Talking through a nanobody redesign against RsbW

The target is RsbW, from Cyanobacteriota, and its sequence, numbered from the first residue shown, is: MPLPQITPLQVPSSLDSLAKVLSWFDQLYQSFIPKSVWLRCQLALAEGFTNAVRHAHKGLSSDLQIDLEVTVLEQQVEIRIWDFGSPFDLMKQIKDLPTDIDHHSGGGRGLKLMRDIADYLSYEQEEDGRNCLLIVKQFSTDY
The starting nanobody, numbered the same way straight along the chain, is: EVQLVESGGGVVQPGGSLRLSCVASRINFSVSLMAWYRQTPGNQRDWLATIAFLLITDYADSVKGRFTVSRDNAKNTVYLQMNSLRPEDTALYYCRDEYLEYWGQGTLVTVSS

Computed backbone of the complex, before any changes:
């Protein structure tokens, strides 16, 4: 496959879509990518998508669509998730996660996983009014 | 309705072992992020372990090396194997679906002679 490989998906804003999103992502796997890296990217995607549904689209119709895009490059994977929710400071929430989360009742575990997986993570509102979560994972090929 | 039912709690002597189970229903377990927590009276629930649907695990420092989380997707079940138990492990143990933010009812573990 020629690189970069850029693959979009659009699904309803519902946790019911999660299985479809993860199945779609897994079909994009290419053998030059370490499998452990791909599995971690899949987990980060699950966290990012779940965040879009629960936080960005809170109180909005499940008919609202979430756009996703996966870009496969020679030494990195990029995951983009767009939402239409109210702007919020996800990066501040991730940065402010307690280092001793063991003493907190629920929440934040998914955000911590996404932070721990990503080599680069951003969440910015674009000029069209959508918010874009960007998750980047870098890797070395096994040759 | 989502239901999470923990079991396997009981009374055990220090140094002993127990295996807790949490059976989930009415969720898509195969894409779930499951966790174990515990609670002592008057305190918040403390996170212990997390297991993703891809079997990636993470543990609180207080239980690393003694506790092992695992899952059986065919049985919609997550397990917590607890070894080398100590009196301070006495607590009510809960499983949680982290994506749905849903708690089980808890199972009591007592470590005493």
């Amino acid at each position: 496959m020629p690189l970069p490989q850029i693959t979009p998906l659009q699904v309803p804003s519902s946790l019911d879509s999660l299985a479809k999103v993860l199945s779609w992502f897994d079909q994009l796997y290419q053998s030059f990518i370490p499998k452990s890296v791909w599995l971690r990217c899949q987990l980060a995607l699950a966290e990012g998508f779940t965040n879009a549904v629960r936080h960005a689209h809170k109180g909005l119709s499940s008919d609202l669509q979430i756009d996703l895009e996966v870009t496969v490059l020679e030494q990195q994977v990029e995951i983009r998730i767009w939402d239409f929710g109210s702007p919020f400071d996800l990066m501040k929430q991730i940065k402010d996660l307690p280092t001793d989360i063991d003493h907190h009742s629920g929440g934040g575990r998914g955000l911590k996983l996404m932070r721990d997986i990503a080599d680069y993570l951003s969440y910015e509102q674009e000029e069209d009014g959508r918010n874009c979560l960007l998750i980047v994972k870098q890797f070395s090929t096994d040759y | 309705e989502v239901q999470l039912v923990e079991s396997g709690g009981g009374v055990v002597q220090p140094g002993g072992s127990l295996r807790l189970s949490c059976v989930a229903s009415r969720i898509n377990f195969s894409v779930s992020l499951m966790a174990w927590y515990r609670q002592t009276p008057g305190n918040q629930r403390d996170w212990l372990a997390t297991i993703a649907f891809l079997l990636i695990t993470d543990y609180a420092d207080s239980v690393k090396g003694r506790f092992t989380v695992s899952r059986d997707n065919a049985k919609n079940t997550v397990y917590l194997q607890m070894n080398s138990l100590r009196p301070e492990d006495t607590a009510l143990y809960y499983c949680r679906d982290e994506y749905l933010e849903y708690w089980g009812q808890g199972t009591l573990v007592t470590v005493s002679s």
Nothing here comes from the bench: the structures and the changes in binding are all computed, not measured.

The first trial makes a double substitution in CDR2, A52L/F53A, and it scores below the template, which at this point is the starting design. In the template, Ala52 rests against the target's Leu43, while Phe53 sits against Leu22 and Ala46. The variant has no modelled pose reliable enough to show what replaces those contacts. A likely factor is that alanine at 53 offers far less greasy surface than phenylalanine, but the two changes were made together, so neither can be blamed alone. The template stays.

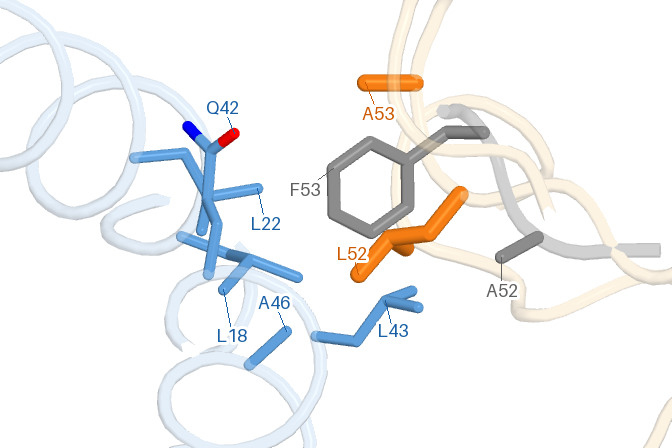
Close-up of A52L/F53A, with the old side chains in gray, the new ones in orange, and the target's Leu18, Leu22, Gln42, Leu43 and Ala46 in blue. Each close-up shows one of several predicted models, with close polar atoms joined by dashes; some don't hold up in repeat predictions, and the text doesn't count them.

Next comes D58S/Y99K, one substitution in CDR2 and one in CDR3. Predicted binding is reduced. Asp58 forms a salt bridge with the target's Lys112, and Tyr99 lies against Leu18, Glu47 and Thr50 while also hydrogen-bonding to Glu47. The new contacts can't be read with confidence. What we can say is that serine has no charge to offer Lys112 and lysine has no aromatic ring, so both sites probably lose something useful. The starting design remains the template.

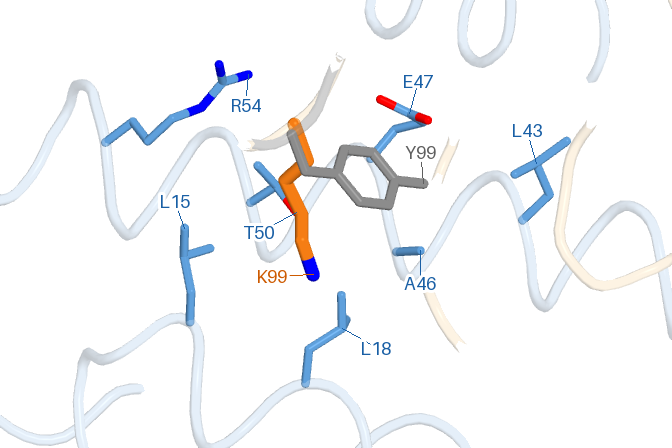
Close-up of Y99K, laid onto the earlier design's pose, with the target's Leu18, Glu47, Thr50 and Arg54 among the residues drawn.

The third trial is a single substitution in CDR1, V31I. Predicted binding is essentially unchanged, and the template is kept. Val31 touches the target's Leu18, Ala19 and Leu22, a wholly hydrophobic patch. Isoleucine is only slightly larger and just as greasy, which may be why so little happens, though the variant's own contacts are not modelled clearly enough to check.

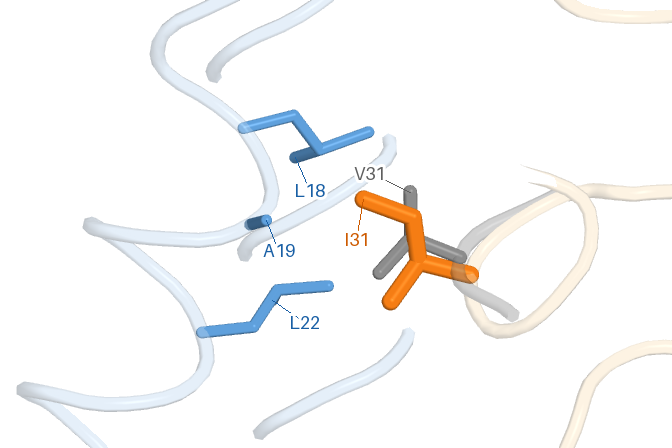
Close-up of V31I, laid onto the earlier design's pose, with the target's Leu18, Ala19 and Leu22.

Now the same change gets a partner, also in CDR1: V31I/L33A. This pair scores below the template. Leu33 sits against the target's Leu113, and alanine is a much smaller side chain, so that contact is probably weakened. Because V31I alone made no real difference, suspicion falls on L33A, although it was not tried by itself. Again the variant has no dependable pose, and the template does not move.

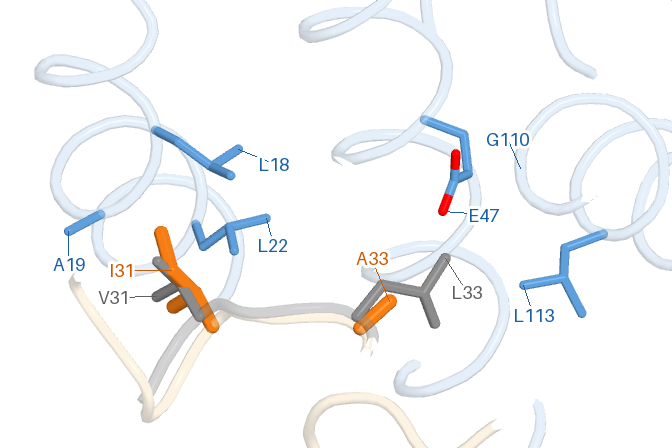
Close-up of V31I/L33A, laid onto the earlier design's pose, with the target's Leu18, Ala19, Leu22 and Leu113 among the residues drawn.

Trial five returns to that position with a gentler substitution, L33V, on its own. Predicted binding is weaker here too, and this time the effect belongs to one residue. Valine is still hydrophobic but slightly smaller than leucine, so the inference is that Leu113 is best met by leucine's full size. The new contacts themselves remain unclear. The template stands.

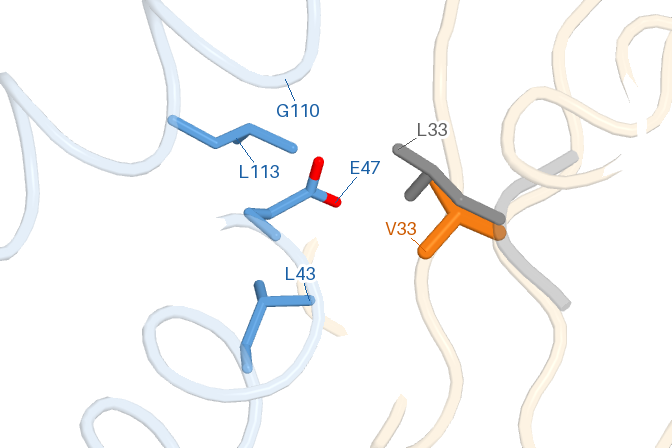
Close-up of L33V, with the target's Leu43, Glu47, Gly110 and Leu113.

The sixth trial is I56M/Y99L, pairing CDR2 with CDR3. It scores below the template. Ile56 lies against the target's Arg40, and Tyr99 has the contacts we met before, with Leu18, Glu47 and Thr50. Leucine keeps some greasiness at 99 but has neither the ring nor any side-chain group that can hydrogen-bond to Glu47, which may account for part of the loss. The share due to I56M is unknown, since no reliable pose emerges. The template is retained.

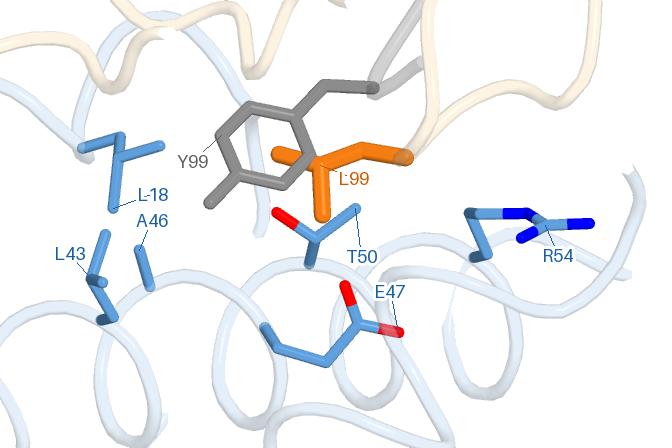
Close-up of Y99L, with the target's Leu18, Ala46, Glu47 and Thr50 among the residues drawn.

In trial seven the pair is I56D/E101W, again spanning CDR2 and CDR3. Predicted binding is reduced. Glu101 makes a salt bridge with the target's Arg54, and tryptophan, for all its size, carries no charge to replace it. That is a reasonable explanation, but I56D also puts an acid where a hydrophobic side chain was, and the two effects cannot be separated. The variant's contacts are unresolved, and we keep the template.

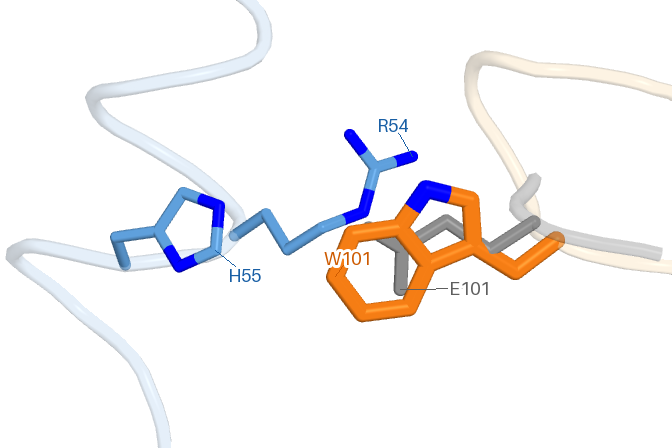
Close-up of E101W, with the target's Arg54 and His55.

Trial eight stays within CDR2: A52V/D58Y. The variant scores below the template. Ala52 touches the target's Leu43, and Asp58 holds the salt bridge to Lys112. Tyrosine is normally uncharged, so that salt bridge is presumably gone, just as it would be with serine. Whether the slightly larger valine at 52 also hurts, the pair can't tell us, and the model gives no firm new contacts. The template is unchanged.

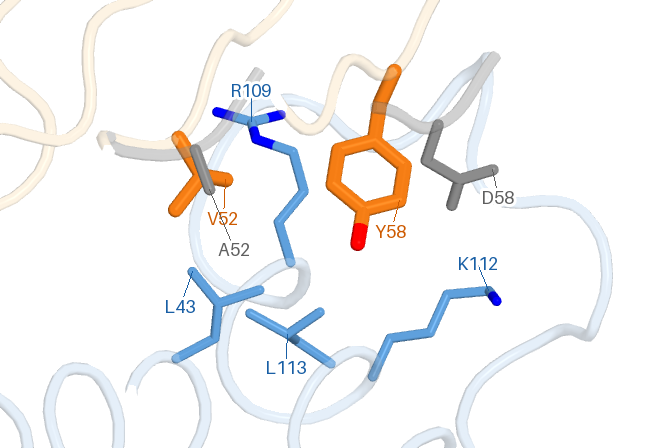
Close-up of A52V/D58Y, with the target's Leu43, Arg109, Lys112 and Leu113.

The ninth trial joins CDR1 to CDR3 with V31W/Y99Q. Predicted binding is weaker. Glutamine is polar and could in principle hydrogen-bond to the target's Glu47, but it lacks tyrosine's ring, and that ring is probably what suits the mixed surface of Leu18, Glu47 and Thr50. Tryptophan at 31 is a large jump in size from valine and may matter as well. With no trustworthy pose, the blame stays shared, and the template carries on.

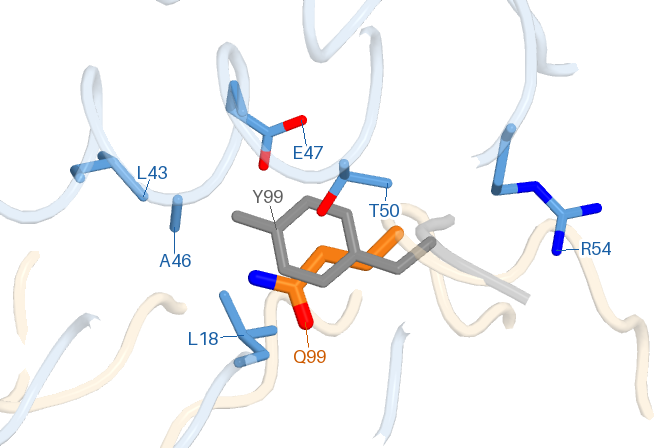
Close-up of Y99Q, with the target's Leu18, Ala46, Glu47 and Thr50 among the residues drawn.

Trial ten is A52W/L100I, in CDR2 and CDR3. It scores above the template and becomes the new one. Here the contacts can be read. Trp52 reaches the target's Leu43 and Leu113 and hydrogen-bonds to Glu47, where Ala52 met only Leu43. Residue 100 grazes Leu15 both before and after. Elsewhere, Leu54 now meets Leu43 and the backbone of Glu98 hydrogen-bonds to Arg54, but Val31 loses Leu18, Leu33 loses Leu113 and Tyr37 loses Gly106. Tryptophan's larger hydrophobic surface may help, but the credit belongs to the pair.

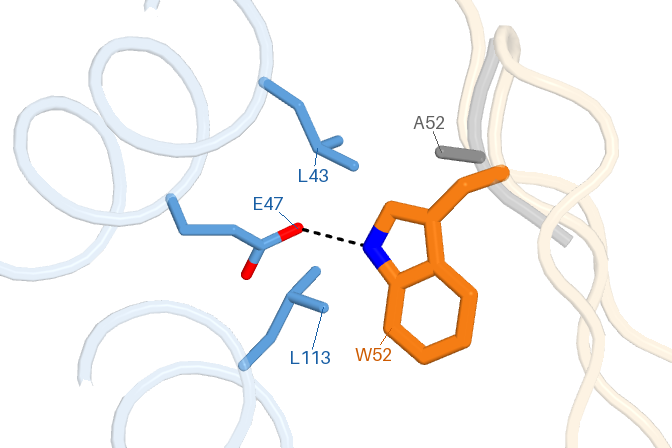
Close-up of A52W, with the target's Leu43, Glu47 and Leu113.

On that new template comes V31T/L54N, in CDR1 and CDR2. Predicted binding is improved again, and both substitutions are carried forward. Val31 was touching only the target's Leu22; Thr31 touches Leu18, Ala19 and Leu22. Leu54 lay against Leu39, Arg40 and Leu43; Asn54 keeps Leu43 and adds side-chain hydrogen bonds to Gln42 and to the backbone of Leu39. Those bonds are something leucine's side chain cannot make, a plausible source of the gain, though the pair was never split.

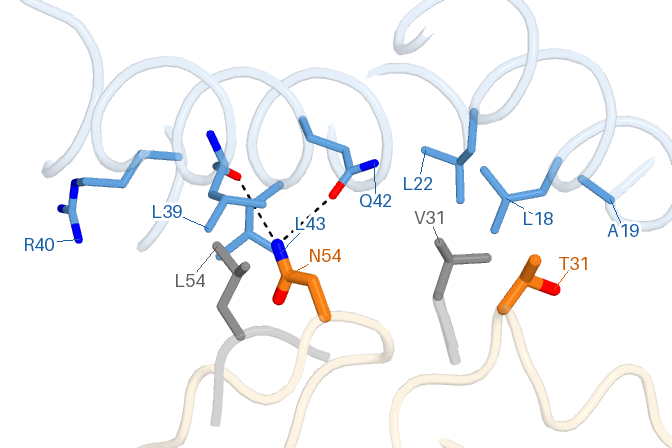
Close-up of V31T/L54N, with the target's Leu18, Ala19, Leu22, Leu39, Gln42 and Leu43 among the residues drawn.

Trial twelve is I56V/E98I, in CDR2 and CDR3. It scores far below the template, which is kept. Val56 still touches the target's Leu43, as Ile56 did. Ile98 sits against Gly106, but the backbone hydrogen bond from residue 98 to Arg54 is lost. Asp58 even gains a salt bridge with Arg109. These contacts do not explain so large a drop, and the pairing hides which substitution matters more.

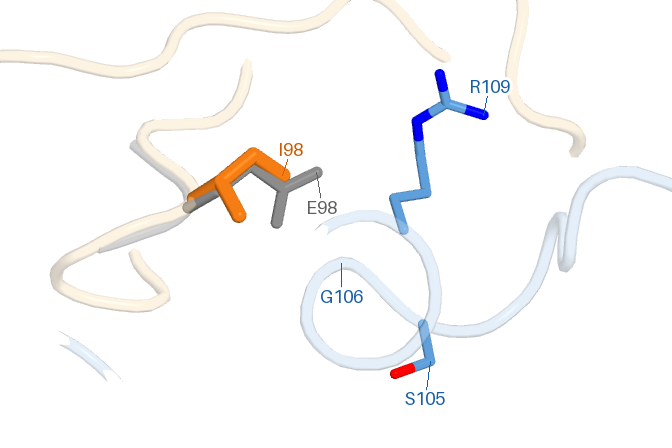
Close-up of E98I, with the target's Ser105, Gly106 and Arg109.

The thirteenth trial is W52A, which puts alanine back at 52 while Thr31, Asn54 and Ile100 stay. Predicted binding is far stronger, and this becomes the template. Ala52 keeps Leu43 but gives up Trp52's contact with Leu113 and its hydrogen bond to Glu47. Asn54 no longer touches Leu43, and the backbone bond from Glu98 to Arg54 goes. In return, Ile56 now reaches Leu39 and Arg40, and Asp58 regains its salt bridge with Lys112. Perhaps the smaller side chain leaves its neighbors room to settle.

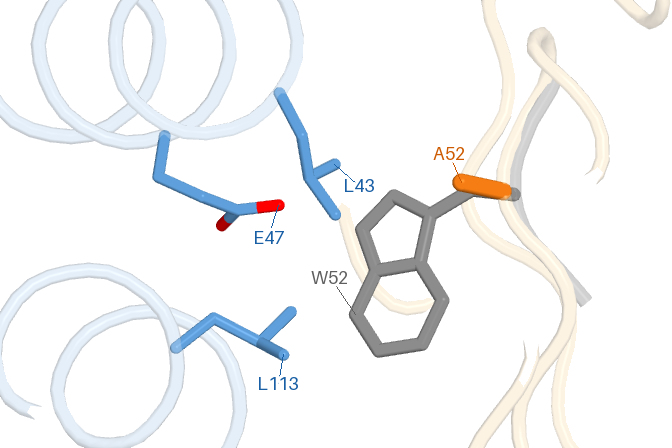
Close-up of W52A, with the target's Leu43, Glu47 and Leu113.

Trial fourteen tests CDR2 again with I56A, alone. Predicted binding is reduced, so Ile56 stays. In the template it covers the target's Leu39, Arg40 and Leu43; Ala56 only grazes Leu43. Asn54 also loses its contact with Leu39, and the salt bridge between Asp58 and Lys112 disappears. The simplest inference is that alanine is too small to fill the space isoleucine occupies.

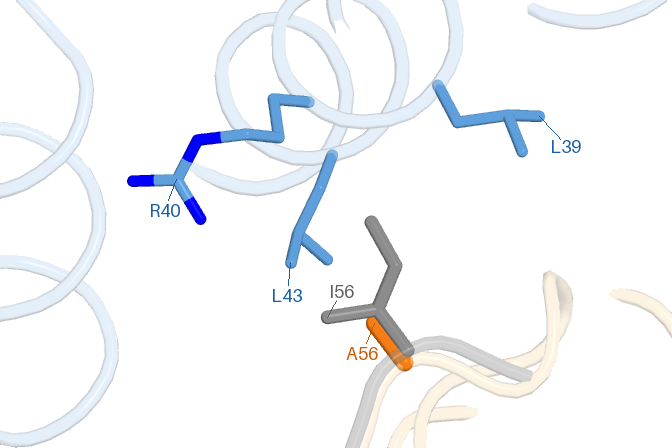
Close-up of I56A, with the target's Leu39, Arg40 and Leu43.

In trial fifteen the substitution is F53W, also in CDR2. Predicted binding is about the same, and the template is kept. Trp53 touches the same target residues as Phe53, namely Leu22, Gln42, Leu43 and Ala46, and adds a hydrogen bond to Gln42. Meanwhile Asn28 loses its hydrogen bond to Asp16, and Trp47 loses its backbone bond with Asp102. One large aromatic side chain replaces another, so a near tie is unsurprising.

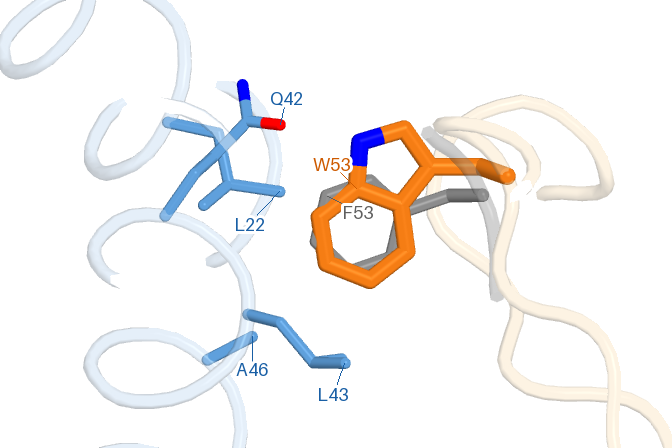
Close-up of F53W, with the target's Leu22, Gln42, Leu43 and Ala46.

The overall best is therefore the design from trial thirteen. It differs from the start by V31T, L54N and L100I, and its predicted binding is far stronger than the starting design's. Its sequence is: EVQLVESGGGVVQPGGSLRLSCVASRINFSTSLMAWYRQTPGNQRDWLATIAFNLITDYADSVKGRFTVSRDNAKNTVYLQMNSLRPEDTALYYCRDEYIEYWGQGTLVTVSS

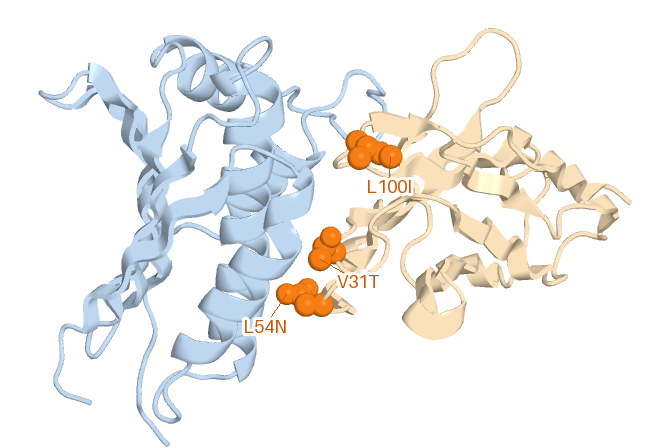
The whole final complex, with the target in pale blue, the nanobody in pale orange, and the side chains that differ from the start shown as orange spheres.

So what does this target want from a binder? The predictions favor hydrophobic side chains of the right size against its greasy helical surface. Leucine at 33 suits Leu113, and even valine is predicted to be weaker. Isoleucine at 56 covers Leu39, Arg40 and Leu43; alanine alone falls short, and methionine, aspartate and valine all sit in pairs that do worse. Position 53 wants a large aromatic, with phenylalanine and tryptophan about equal.

Position 52 is best kept as alanine in the final setting. Tryptophan arrived in a pair that helped, yet removing it later helped far more, so its own value in the earlier design is unknown. Leucine and valine appeared only in losing pairs.

Around that surface, the predictions favor matched polar groups. Keep an acid at 58 for Lys112 and at 101 for Arg54, and keep tyrosine at 99 beside Leu18, Glu47 and Thr50. The evidence at all three comes from paired substitutions, so it is suggestive rather than clean. Threonine at 31 and asparagine at 54 look good together, and isoleucine at 100 is acceptable, but none of the three was isolated.

What to avoid, then, is trimming 33 or 56, stripping the charge from 58 or 101, or replacing the ring at 99. One spot remains untested: the nanobody's Asp61 lies close to the target's Asp102, and two like charges there may be worth relieving.